The target is a polymer-forming cytoskeletal protein from Gemmatimonadota.

Target sequence: MAIFSNTPREPEANQMRRRTDHTSLSIIAKDLTVTGDLETEGVVKIEGKVKGVIRAKTQALIAPGALVQGDVHTAEAVVGGRVEGNIHATDRVEVQATAEVQGDVFTRRVVVLEGGSVNGSIKMESARDPKAVPKPEPKPVPELGPKG

Starting nanobody, numbered sequentially along the chain: EVQLVESGGGLVQPGGSLRLSCAASGVTSSSNLMGWFRQAPGKGREFVATHLRLGTDGRTNYADSVKGRFTISRDNAGNSVYLQMNSLRAEDTAVYYCLFVGLPGRDNPDWPNYWGQGTQVTVSS

All structures and binding outcomes here are computed predictions, and none has been measured.

Round 1 tries p.Leu33Gly, and the predicted binding outlook is negative. The binder's Leu33, in CDR1, rests against the target's Val43, whereas the glycine variant cannot be placed with confidence. Removing the side chain probably costs hydrophobic contact and loosens the loop.

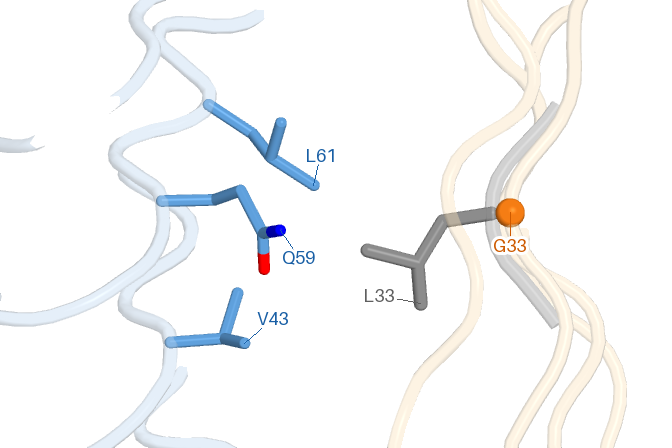
p.Leu33Gly is overlaid on the earlier pose near Val43, Gln59 and Leu61, with the old side chain gray, the new residue orange and target residues blue. Only one of the repeated predictions is pictured each time, with dashes for its possible hydrogen bonds; the description keeps to bonds found in a majority of the models.

In round 2, the p.Asn113Asp variant's modelled engagement with the target strengthens. This CDR3 position trades a hydrogen bond to the target's Lys45 for a salt bridge, which apparently outweighs the like charge of target Glu47 nearby. The variant becomes the reference.

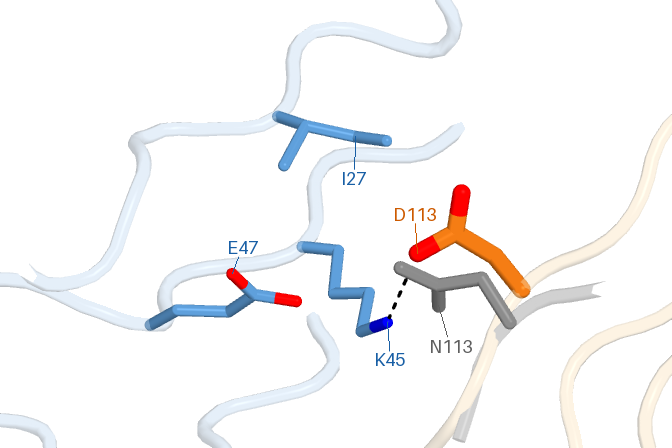
p.Asn113Asp is shown with target Ile27, Lys45 and Glu47.

Round 3, p.Arg53Leu, appears to boost predicted binding greatly. Neither side chain at this CDR2 position touches the target steadily, but the binder's Leu52 and Asp57 gain backbone hydrogen bonds to target Arg92, while binder Arg59 loses its salt bridge to Glu76. The effect looks indirect, perhaps through loop shape or less positive charge near the target's arginines. The substitution carries forward.

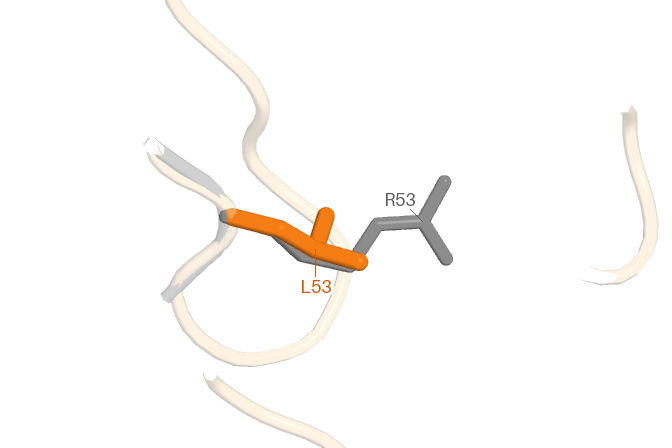
p.Arg53Leu is shown with the old binder overlaid on the new pose and no target residue close enough to draw.

Predicted binding after round 4's p.Leu52Asp is far worse than that of the reference. The leucine lies against the target's Glu76, and with aspartate no reliable pose emerges. A carboxylate there would plausibly repel the glutamate.

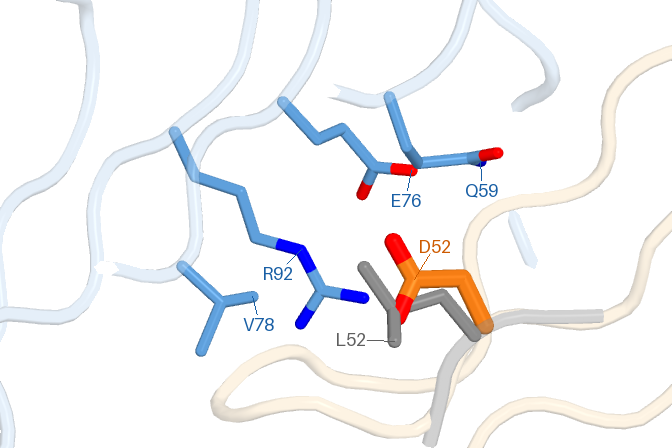
p.Leu52Asp is overlaid on the earlier pose near target Gln59, Glu76, Val78 and Arg92.

For round 5, consider p.Thr50Ser + p.Gly105Phe + p.Asp110Tyr. Expected affinity drops sharply. Ser50 keeps the hydrogen bond to target Gln59, and Tyr110 only grazes target Lys30. Phe105 reaches target Leu113 but gives up the glycine's backbone hydrogen bonds to Gln96 and Ala97, and the pose moves. That loss is a reasonable suspect, though the three substitutions cannot be separated.

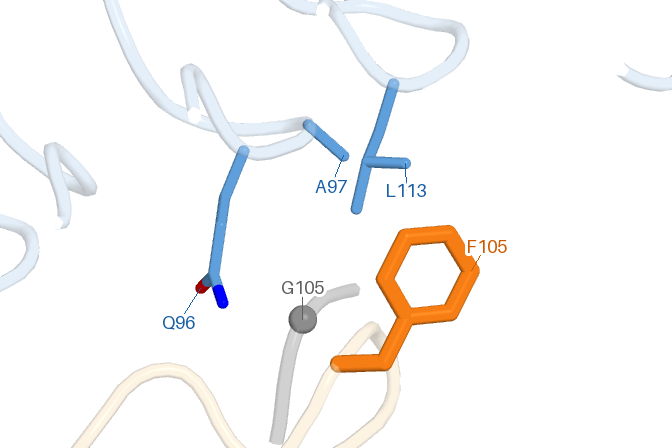
p.Gly105Phe is shown with target Gln96, Ala97 and Leu113.

Round 6 combines p.Leu52Met + p.Gly58Arg + p.Asp113Glu, and the predicted outlook is strongly negative. Met52 touches target Gln59 and Glu76, Arg58 finds no steady partner, and Glu113 retains the bridge to target Lys45. The binder repositions, and its residues 52 and 57 both lose their backbone hydrogen bonds to Arg92. This suggests a disturbed CDR2, without singling out one substitution.

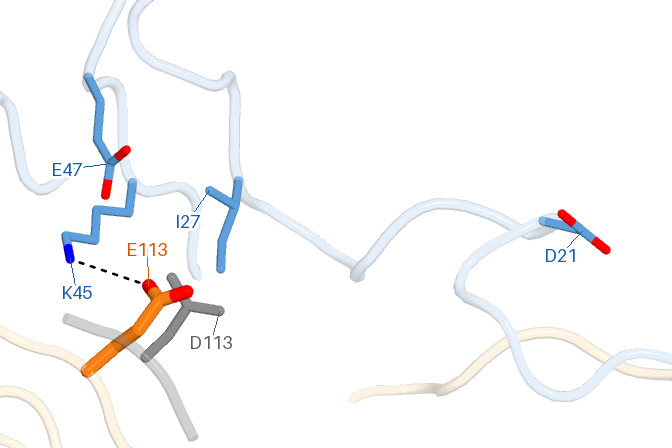
p.Asp113Glu is shown with target Asp21, Ile27, Lys45 and Glu47.

In round 7, the p.Gly102Asp variant's modelled engagement stays about level. Neither residue at this CDR3 position makes lasting contact with the target, which may be why the added charge is tolerated. The reference is unchanged.

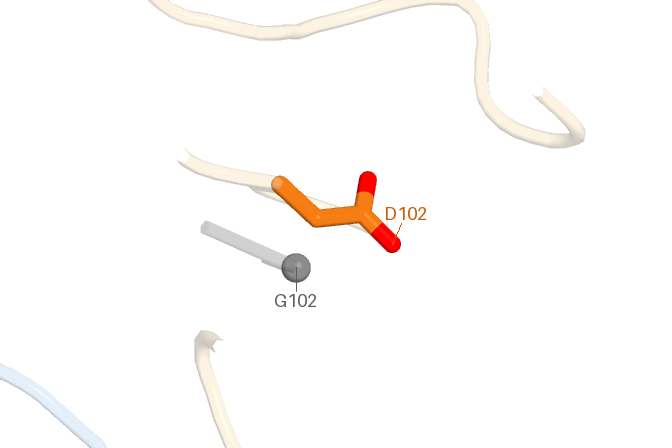
p.Gly102Asp is shown with no target residue close enough to draw.

Round 8, p.Leu54Tyr, appears to compromise predicted binding severely. The CDR2 leucine nestles against the target's Val78, Arg92 and Glu94. Tyrosine adds a hydrogen bond to Arg92 but leaves Val78, the pose changes, and binder Leu52 loses its backbone bond to Arg92. The ring seems a poor fit for the space leucine fills.

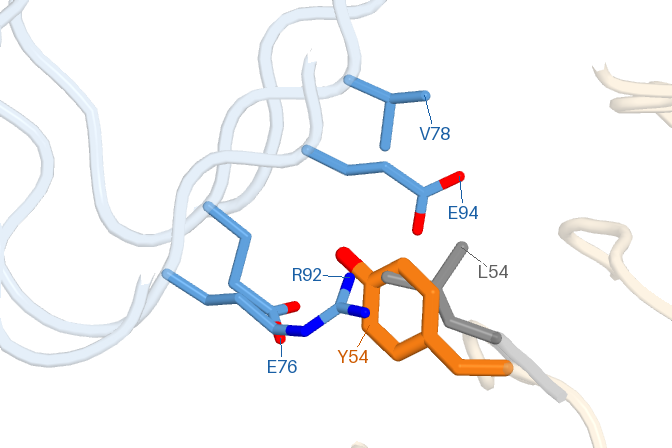
p.Leu54Tyr is shown near target Glu76, Val78, Arg92 and Glu94, with the old binder overlaid on the new pose.

Predicted binding after round 9's p.Gly102Asp + p.Arg106Gly + p.Asn108Ser is better than that of the reference. Asp102 still has no steady partner, while positions 106 and 108 only brush the target before and after, now around Pro64, Ala97 and Thr98. The pose adjusts, but these contacts do not explain the gain. Since p.Gly102Asp alone is neutral, the other two probably contribute, and all three carry forward.

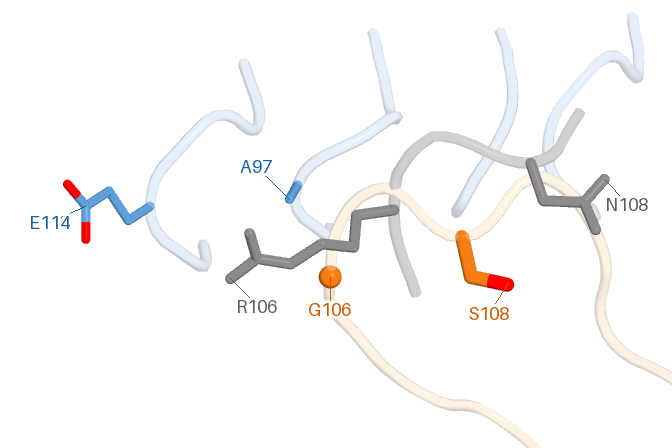
p.Arg106Gly + p.Asn108Ser is shown with target Ala97 and Glu114.

For round 10, consider p.Trp111Leu. Expected affinity falls steeply. The CDR3 tryptophan spreads across the target's Leu61 to Pro64, Val78 to Gly80, and Gln96. Leucine keeps the backbone hydrogen bond to Lys45 but covers only Ala63 and Pro64, and the binder shifts. This largely nonpolar patch seems to need the broad indole ring.

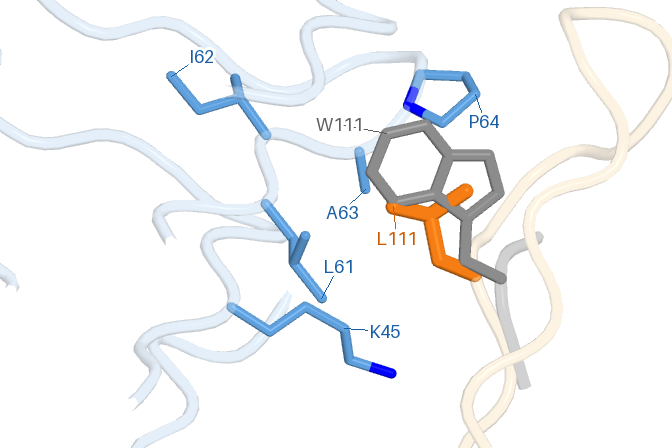
p.Trp111Leu is shown near target Lys45, Leu61, Ile62, Ala63 and Pro64, with the old binder overlaid on the new pose.

Round 11 tries p.Thr50Val, and the predicted outlook is strongly negative. Valine has nearly the shape of this CDR2 threonine but lacks the hydroxyl that bonds to target Gln59. It only skims Val43, Thr58 and Gln59, and in the altered pose binder Asn61 switches its hydrogen bond from Glu76 to Gln59. The hydroxyl probably helps hold the binder in register.

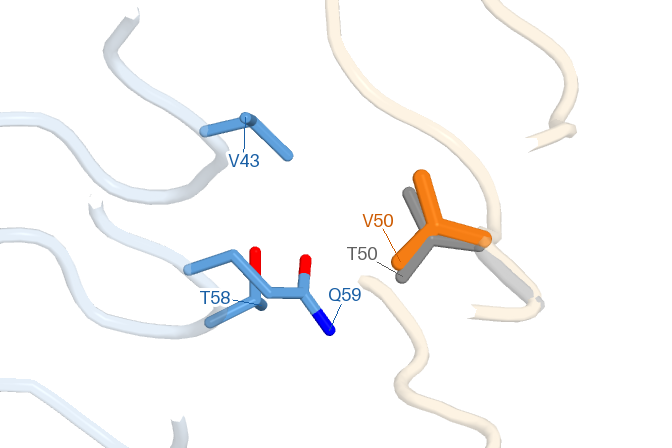
p.Thr50Val is shown with target Val43, Thr58 and Gln59.

In round 12, the p.Arg59Asn variant's modelled engagement is essentially steady. The CDR2 arginine leans on target Arg92, close to the positive charges of both Arg92 and Arg109. Asparagine instead hydrogen bonds to target Glu76 and Asp91 in a shifted pose. The two arrangements seem roughly equivalent, and the reference keeps arginine.

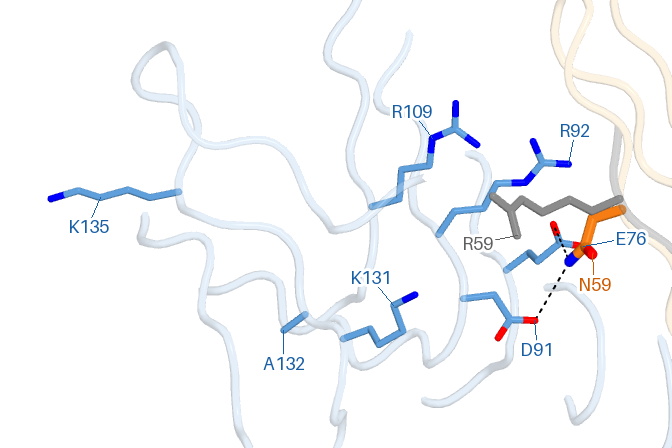
p.Arg59Asn is shown with target residues including Glu76, Asp91, Arg92 and Arg109.

Round 13, p.Leu103Ile, appears neutral for predicted binding. The CDR3 leucine just reaches target Gln96, and isoleucine adds faint contact with Leu61 and Val78, while binder Gly105 loses its backbone bond to Gln96. That bond alone therefore seems dispensable. The substitution is not retained.

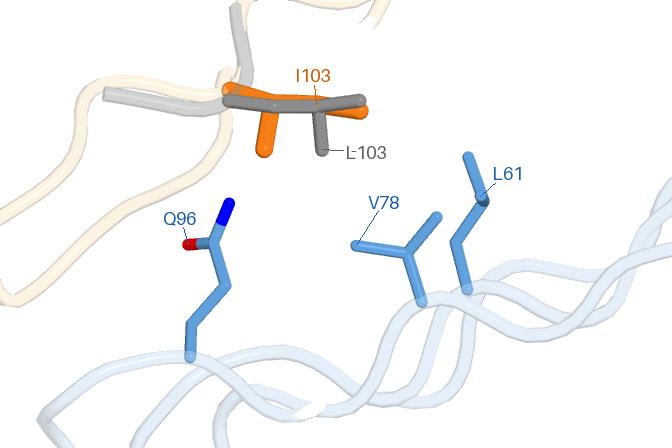
p.Leu103Ile is shown with target Leu61, Val78 and Gln96.

Predicted binding after round 14's p.Leu54Thr is much worse than that of the reference. Threonine hydrogen bonds to target Arg92 but surrenders the packing against Val78, Arg92 and Glu94. The pose moves, and binder Leu52 and Asp57 lose their backbone bonds to Arg92. As with tyrosine, a new hydrogen bond apparently cannot replace leucine's fit.

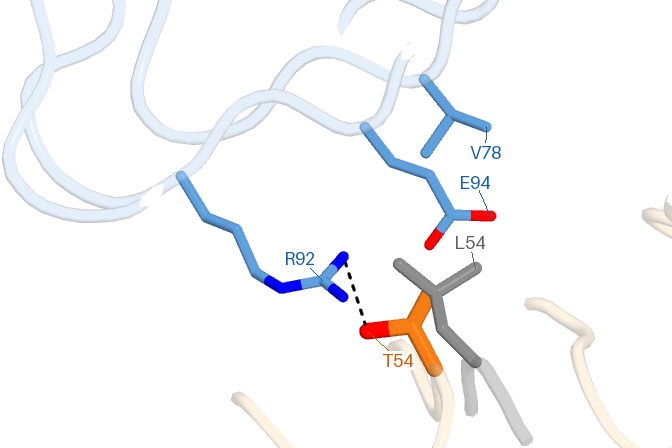
p.Leu54Thr is shown with target Val78, Arg92 and Glu94.

For round 15, consider p.Leu33Ala + p.Asp107Ser + p.Asp113Glu. Expected affinity is greatly lowered, and the pose shifts. Leu33 lies against target Gln59 in the reference, a contact alanine loses. Position 107 grazes target Thr98 either way, and Glu113 still pairs with Lys45. Shrinking residue 33 echoes round 1, but Glu113 also features in round 6, so the cause remains open.

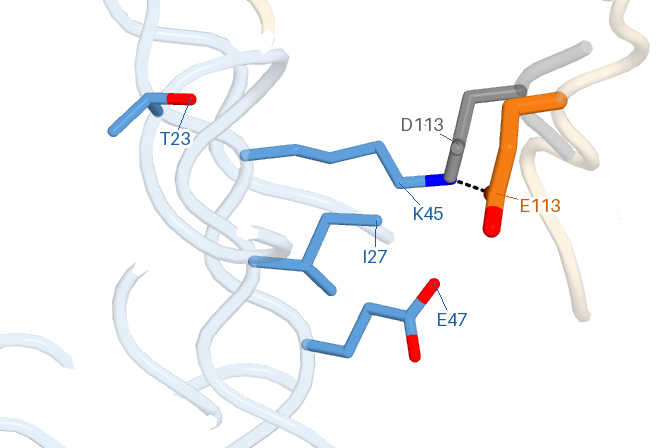
p.Asp113Glu is shown with target Thr23, Ile27, Lys45 and Glu47.

The best design overall comes from round 9 and carries p.Arg53Leu + p.Gly102Asp + p.Arg106Gly + p.Asn108Ser + p.Asn113Asp. It is predicted to bind far better than the starting nanobody, with a confidently modelled interface.

Final sequence: EVQLVESGGGLVQPGGSLRLSCAASGVTSSSNLMGWFRQAPGKGREFVATHLLLGTDGRTNYADSVKGRFTISRDNAGNSVYLQMNSLRAEDTAVYYCLFVDLPGGDSPDWPDYWGQGTQVTVSS

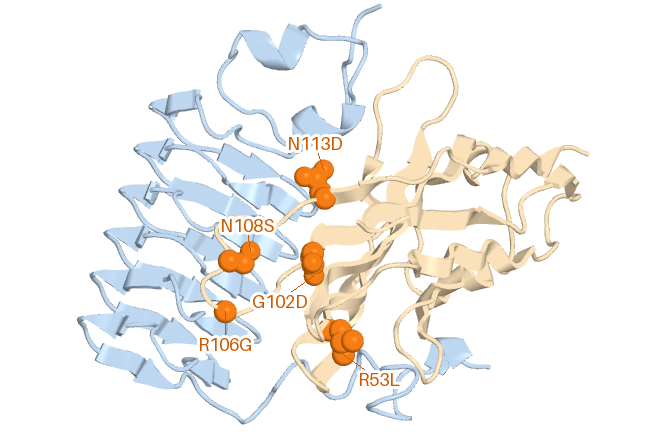
The whole final complex is shown with the target pale blue, the binder pale orange and side chains that differ from the start as orange spheres.

The predictions favor a binder that grips this target with both CDR3 and CDR2. In CDR3, that means a large aromatic, Trp111, over the target patch around Leu61 and Val78, and an acidic Asp113 facing target Lys45. In CDR2, they favor Thr50's hydroxyl for target Gln59, leucines at 52 and 54, and Asp57 pairing with target Arg92 and Arg109. Leucine also beats arginine at binder position 53 despite making no steady contact, and Leu33 in CDR1 is worth keeping. Binder positions 59, 102 and 103 tolerate the alternatives tried.

The models disfavor shrinking binder residues 33 or 111, removing the hydroxyl at 50, placing an acid at 52 beside target Glu76, and trading Leu54's packing for a hydrogen bond.